Designing a minibinder against an EF-Tu-like domain

A binding site built from β-strands and loops poses a mixed chemical problem. Its nonpolar side chains gain from being covered, but its charges, hydroxyls and exposed backbone give up water reluctantly unless a binder offers replacement partners. The site here was such a surface, on a translation elongation factor EF-Tu-like domain-containing protein from Virgisporangium.

Target sequence: MRGDHAAIVVGVGLFKRRSQELFSIPEPAAPQSAGFRLVVSDVFVIAQRGTVVTGTVEAGVLAMGARVTIERAGRPPLTAEVAAIEMVRRTVRSAAAGDSIGLLFKGLARGEVTAGDVVRT

The starting design was a three-helix minibinder of 66 residues: SVEAAREELAQALEILELGRRGSRHAYNYGITLFDKVREGYERSPDPEIRELVREATAEYERLLAQ

Structure prediction before any mutation:
Amino acid sequence: MRGDHAAIVVGVGLFKRRSQELFSIPEPAAPQSAGFRLVVSDVFVIAQRGTVVTGTVEAGVLAMGARVTIERAGRPPLTAEVAAIEMVRRTVRSAAAGDSIGLLFKGLARGEVTAGDVVRT
Amino acid sequence: SVEAAREELAQALEILELGRRGSRHAYNYGITLFDKVREGYERSPDPEIRELVREATAEYERLLAQ
Repeated sequence: MRGDHAAIVVGVGLFKRRSQELFSIPEPAAPQSAGFRLVVSDVFVIAQRGTVVTGTVEAGVLAMGARVTIERAGRPPLTAEVAAIEMVRRTVRSAAAGDSIGLLFKGLARGEVTAGDVVRT
Repeated sequence: SVEAAREELAQALEILELGRRGSRHAYNYGITLFDKVREGYERSPDPEIRELVREATAEYERLLAQ
């Protein structure tokens, strides 16, 4: 990739390149957003709080505030922002595979998500 | 308000009871929701709300003891 012009001639006094601000080094991939998957077990529309979906995280990691895609059989996918992640007796900043969680969404209407839908990133 | 507190406490207990009858995720969420609703209302300056919290807490404990 960078070998594309690896042979470029270095001239004296001319040819600047933007060498560079050249690059900010990309951060290494932490267990971020890639691969989160949860199949919805229950859906509750909670008075004063919003819509909560429950399930076990099948894969990946999810952080509070992430935007997710909700895949729905026979309907277009939705995009929604995770307002809170709940485990038994605690709100957490992130969740990972194996965790039993509730995901709180603001602004989802009744019926927009049903059991069996898939939350992913 | 008293009406909001009553509704939220009742809903949390209903979800917990549904979970006890067969949904592990509903059971876990019901516990978590009740704790949060109680935390939101137990320090209310309104004595009617505090009484609602006390009554709901007694029922919550009864359900957990089963």

All structures and effects on binding described here were computed by a predictive model, and none was measured in a laboratory.

The binder's first helix lay along target residues Phe44 to Gln48. Its second crossed the strands and reached the target loop holding Val88 and Arg89, while its third supplied Tyr60. A script chose the edits, and each variant was made from and compared with the best design so far, called the template.

In the model, Tyr29→Arg rendered the binder far less sticky toward the target. The tyrosine, in the second helix, had rested against target Ile46, Val52 and Glu86. With arginine, the binder could not be placed reliably, so there were no new contacts to interpret. A flexible, charged side chain was presumably a poor substitute for a ring over this partly nonpolar patch.

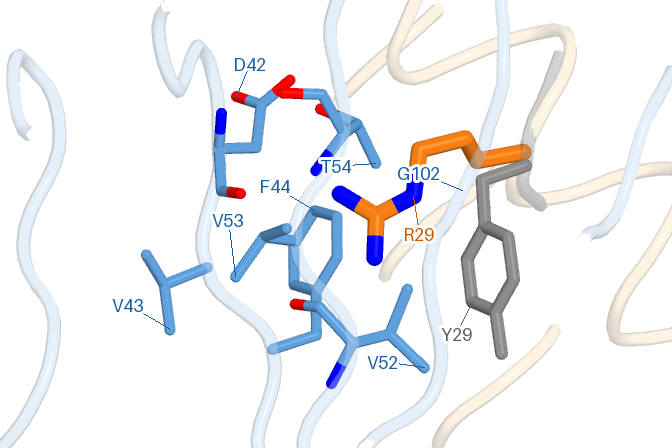
Tyr29→Arg is laid onto the earlier design's pose, with the old side chain gray, the new one orange and target residues, including Phe44, Val52 and Thr54, blue. Dashes in these pictures mark polar contacts in a single prediction; the text counts only contacts that most of the models share.

Following Asp35→Asn, the target was predicted to be bound about as well as by the template. The aspartate, further along the second helix, had formed a salt bridge with target Arg89. The neutral amide only grazed that arginine, and binder Tyr60 lost its hydrogen bond to it too. These interactions apparently added little net benefit, as often happens where water competes for charged groups. The template was unchanged.

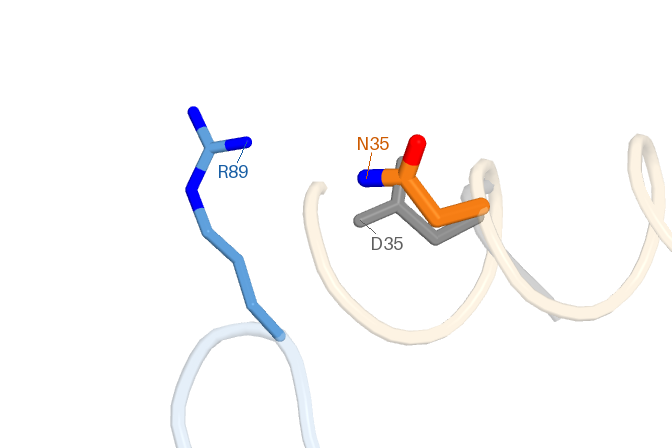
Asp35→Asn is shown beside target Arg89.

The Ile15→Leu variant was expected to bind less tightly than the template. Both isomers leaned from the first helix onto target Phe44, so the contacts did not explain the loss. One possibility is that isoleucine, which branches at the β-carbon next to the backbone, presented a more suitable shape to the ring.

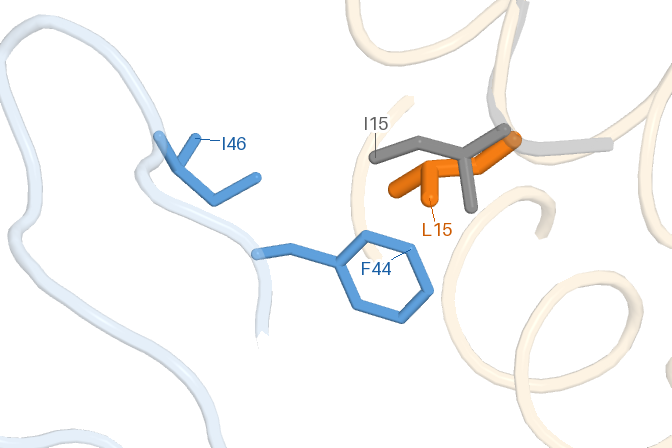
Ile15→Leu is shown with target Phe44 and Ile46.

Thr32→Gln was evaluated for its effect on binding, and the prediction was favorable. From the second helix, threonine had touched target Glu86 and hydrogen-bonded to the backbone of Met87 and Arg89. Glutamine hydrogen-bonded to target Glu86 and Thr91 and to the backbone of Arg89 and Arg90, while lying against both arginines. Binder Ile31 also gained contact with target Val88, although binder Lys36 left target Glu86 and sat near the like-charged Arg49. Glutamine's longer reach, ending in an amide that both donates and accepts hydrogen bonds, probably suited this polar turn. This variant became the template.

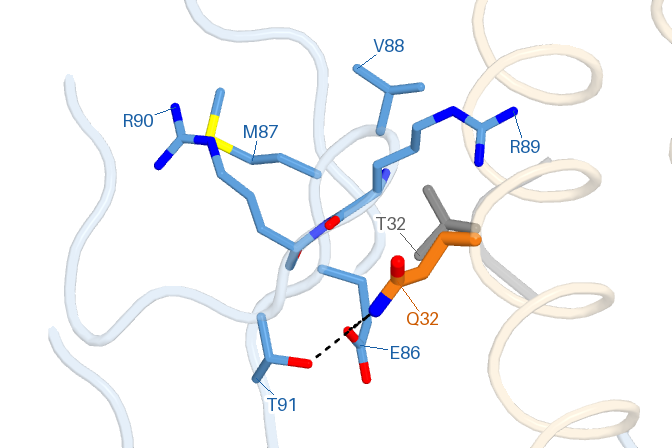
Thr32→Gln is shown with target residues Glu86 through Thr91.

Relative to the new template, Gln32→Glu was predicted to bind far worse. Glutamate kept the contact and backbone hydrogen bond with target Arg89, but lost the bonds to Glu86, Arg90 and Thr91. Elsewhere, binder Glu8 and Tyr29 parted from target Gln48 and Glu86, respectively. Glutamate has nearly the shape of glutamine, so the likely cause was chemical: a hydrogen-bond donor had been replaced by a negative charge beside the target's own carboxylate.

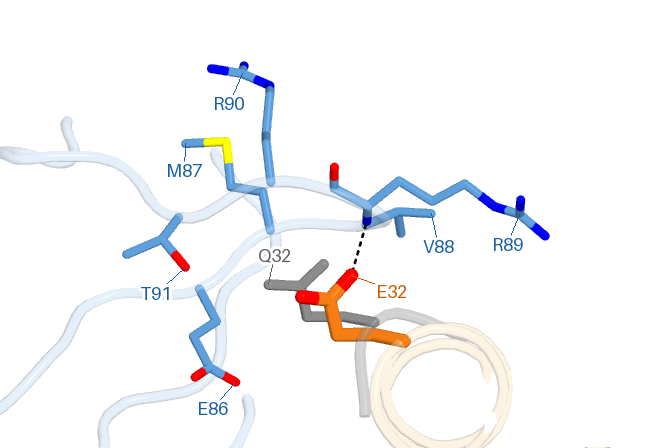
Gln32→Glu is shown with target Glu86, Arg89, Thr91 and their neighbors.

The Tyr29→Leu variant was thought, from the model, to leave the binder much less able to bind. Leucine kept contact with target Val52 and picked up Phe44, but no longer met Ile46 or Glu86. Being nonpolar was seemingly not enough here, and the length and flat face of tyrosine may have been needed to span the patch.

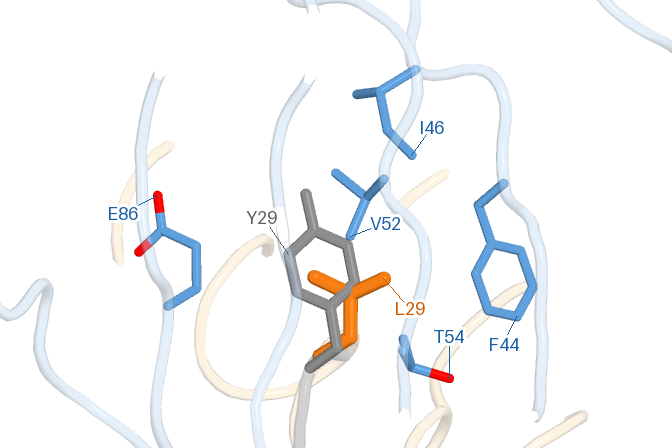
Tyr29→Leu is shown with target Phe44, Ile46, Val52 and Glu86.

His25→Ser made the modelled binder far less sticky. Near the start of the second helix, histidine had nestled among target Ser41, Gly55, Thr56 and Ser100, hydrogen-bonding to the last two. Serine bonded to target Thr54 instead and touched only it and Gly55. Binder Glu7 and Glu8 also lost their contacts with target Ala47 and Gln48. Serine was probably too short to link the hydroxyl groups spread across these strands.

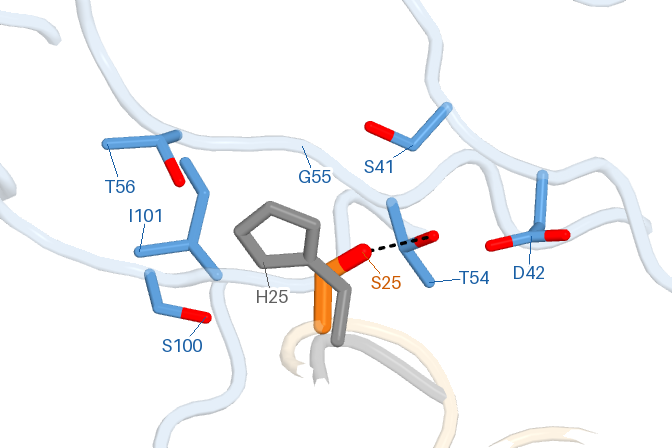
His25→Ser is shown with target Ser41, Thr54, Gly55, Thr56 and Ser100.

Following Tyr29→Arg, now made on the template carrying Gln32, the target was predicted to be bound far worse. Once more, the ring's contacts with target Ile46, Val52 and Glu86 gave way to a complex with no dependable arrangement. The glutamine's hydrogen bonds evidently could not compensate.

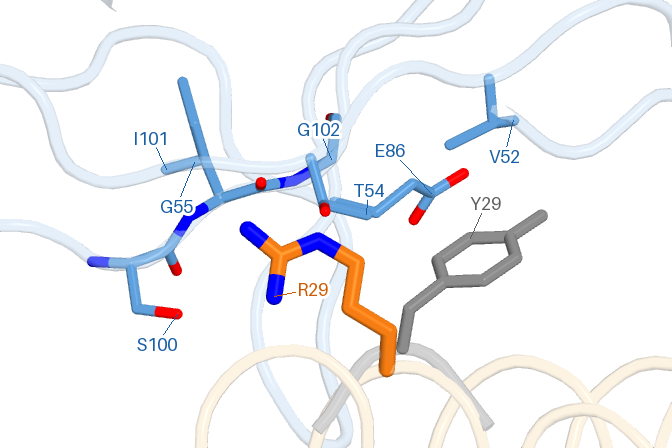
Tyr29→Arg is laid onto the earlier design's pose near target Val52, Thr54 and Glu86.

The Ala4→Glu variant was expected to bind more tightly than the template. Alanine, near the start of the first helix, had made no lasting contact, and glutamate only brushed target Gln48. So faint a contact did not explain the gain, though an added negative charge might have complemented a site bearing several arginines. The template now carried Glu4 and Gln32.

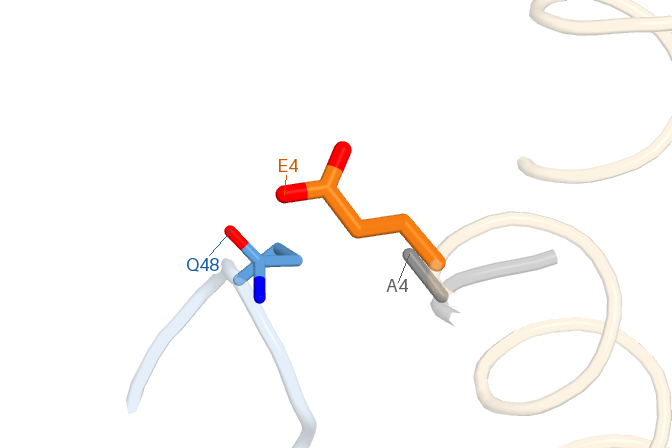
Ala4→Glu is shown beside target Gln48.

Glu8→Arg and Tyr29→Ala were evaluated together, and the predicted effect on binding was strongly unfavorable. Glu8, in the first helix, had lain against target Gln48, while Tyr29 had covered target Ile46, Val52, Thr54 and Glu86. The model found no convincing placement for the variant. Loss of the ring was a plausible cause, given the earlier results at position 29, but its effect could not be separated from the charge reversal.

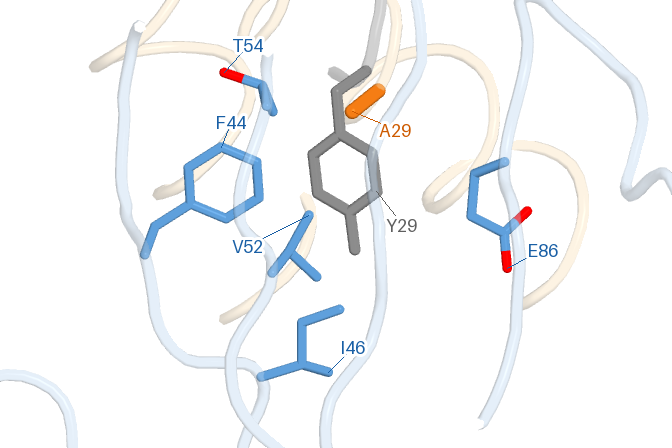
Tyr29→Ala is shown with target Ile46, Val52, Thr54 and Glu86.

Relative to the template, Asn28→His was computed to bind far worse. Either residue, in the second helix, touched target Val88 and hydrogen-bonded to Ser100, so the local contacts offered no explanation. However, binder His25 rearranged its contacts with target Ser41 and Thr56, and binder Glu7 and Glu8 came away from target Ala47 and Gln48. The bulkier ring may have shifted how the whole binder sat.

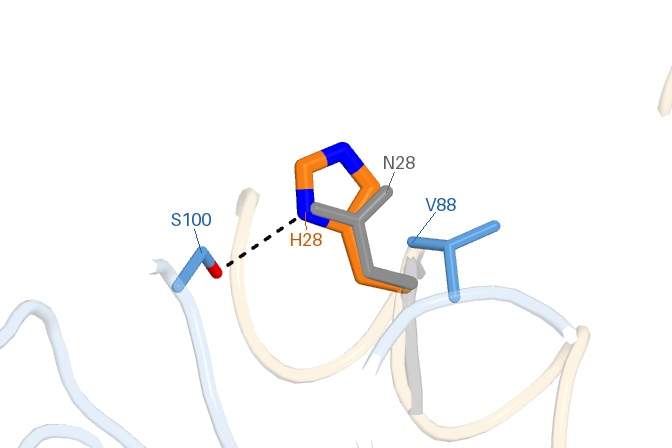
Asn28→His is shown with target Val88 and Ser100.

The Ile15→Val variant was predicted to leave the binder about as able to bind, and the template kept isoleucine. Valine still met target Phe44 despite being a carbon smaller. Because valine shares isoleucine's β-branch and leucine lacks it, this suggested that shape near the backbone mattered more than size.

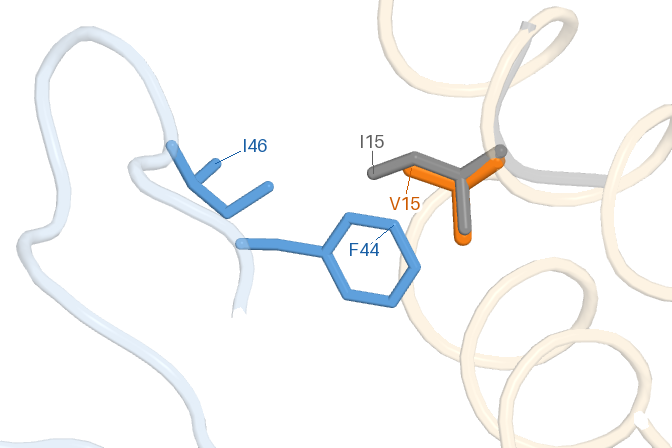
Ile15→Val is shown with target Phe44 and Ile46.

Gln32→Thr, a return to the starting residue, rendered the binder far less sticky in the model. Threonine bonded to the backbone of target Met87 and Arg89 as before, but gave up the hydrogen bonds to Glu86, Arg90 and Thr91. Binder Ile31 also lost touch with target Val88. The reversal supported the idea that reach mattered at this position.

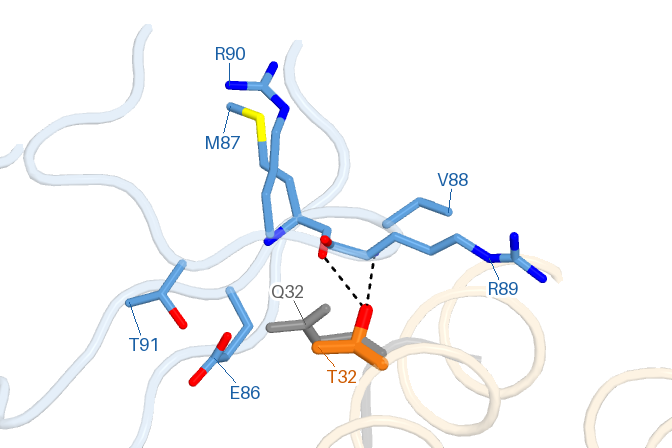
Gln32→Thr is shown with target residues Glu86 through Thr91.

Following Gln32→Ser, the target was expected to be bound far worse than by the template. Serine made the same backbone bonds as threonine, to target Met87 and Arg89, but had none of glutamine's close fit along the turn or its bonds to Glu86 and Thr91. Binder Lys36 and Arg38 were no longer near the like charges of target Arg49 and Arg89, yet any relief was apparently too small to offset those losses.

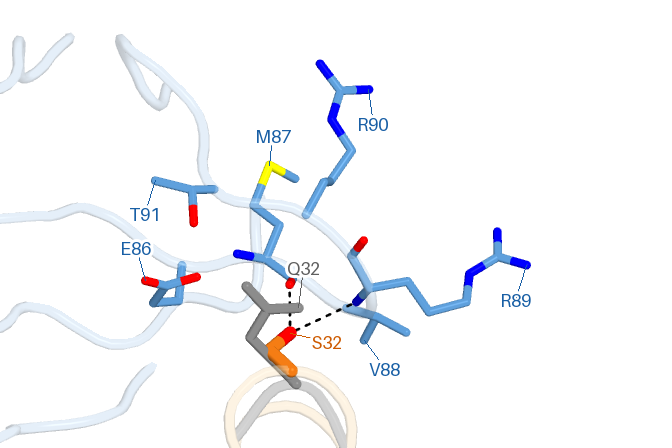
Gln32→Ser is shown with target Glu86, Met87, Arg89 and their neighbors.

The variant combining His25→Gln and Gln32→Phe was predicted to bind much less tightly than the template. Gln25 kept a hydrogen bond to target Thr56 but not to Ser100. Phe32 lay against target Glu86, Arg89 and Arg90 without hydrogen-bonding to them, and binder Arg24 lost its bond to target Thr56. Covering polar groups without satisfying them is generally costly, but either edit could have driven the decline.

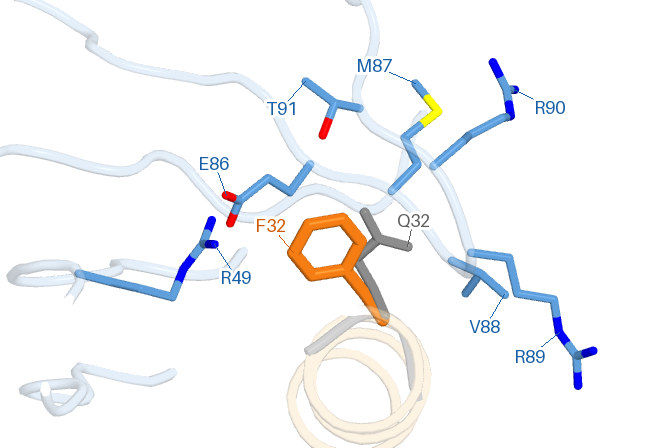
Gln32→Phe is shown with target Arg49 and Glu86 through Thr91.

Glu4→Ile and Lys36→Glu were evaluated as a pair, and the computed effect on binding was unfavorable. Isoleucine made fuller contact with target Gln48 than glutamate had. In the second helix, Glu36 replaced a like-charge pairing with target Arg49 by a salt bridge and hydrogen-bonded to Thr91, but now sat near the negative Glu86. Binder Ile31 also lost contact with target Val88. With both signs nearby, position 36 may have traded one repulsion for another, although removing the previously helpful Glu4 could equally explain the result.

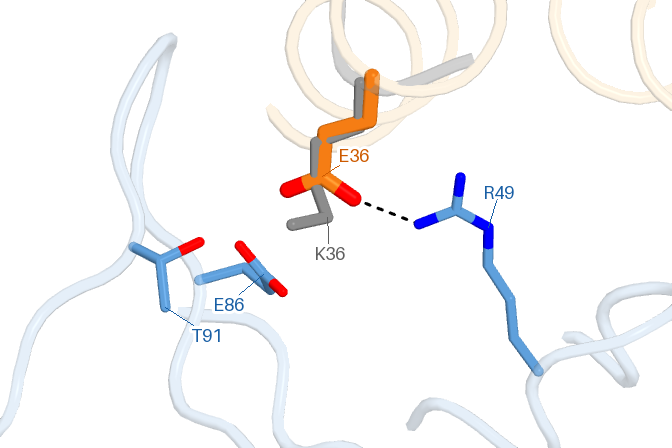
Lys36→Glu is shown with target Arg49, Glu86 and Thr91.

Relative to the template, His25→Asp together with Ala58→Arg was predicted to bind better. Aspartate kept histidine's hydrogen bonds to target Thr56 and Ser100, added a bond to Ser41, and fitted against Thr54 and Gly55. Binder Lys36 gained a salt bridge with target Glu86, while binder Asn28 lost contact with target Val88. Position 58, in the third helix, had no persistent target contact before or after. A compact carboxylate accepting bonds from the surrounding hydroxyls was an attractive explanation, but neither edit was tried alone. Both were carried forward.

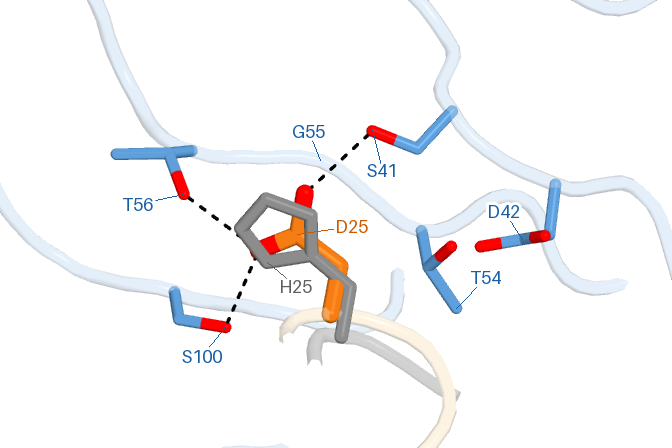
His25→Asp is shown with target Ser41, Thr54, Gly55, Thr56 and Ser100.

That variant was the best overall, differing from the start by Ala4→Glu, His25→Asp, Thr32→Gln and Ala58→Arg. It was predicted to bind far better than the starting design, and its interface was modelled with confidence.

Final sequence: SVEEAREELAQALEILELGRRGSRDAYNYGIQLFDKVREGYERSPDPEIRELVREATREYERLLAQ

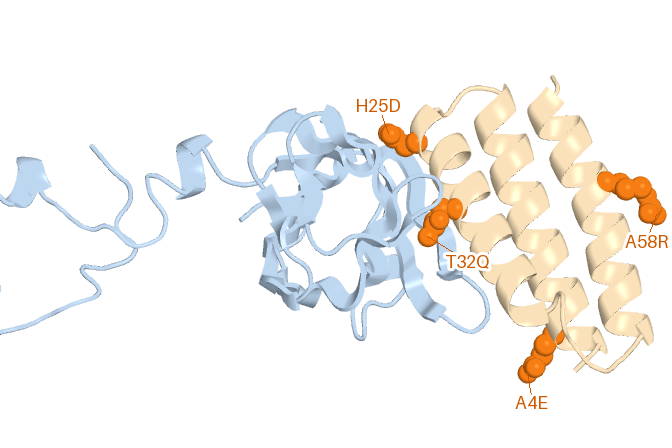
The final complex is shown with the target pale blue, the binder pale orange and the side chains that differ from the start as orange spheres.

The predictions favored an interface carried by binder positions 25, 29 and 32, along one face of the second helix. Position 25 did best with a polar side chain reaching both target Thr56 and Ser100, as histidine and the final aspartate did. Position 29 favored tyrosine across target Ile46, Val52 and Glu86, and position 32 favored glutamine, bonding into the turn from target Glu86 to Thr91. In support, the predictions preferred glutamate at binder position 4, a β-branched nonpolar residue at 15 and asparagine over histidine at 28, while the salt bridge from 35 appeared dispensable. They argued against serine at 25, arginine or a smaller aliphatic residue at 29, and a short or negatively charged side chain at 32.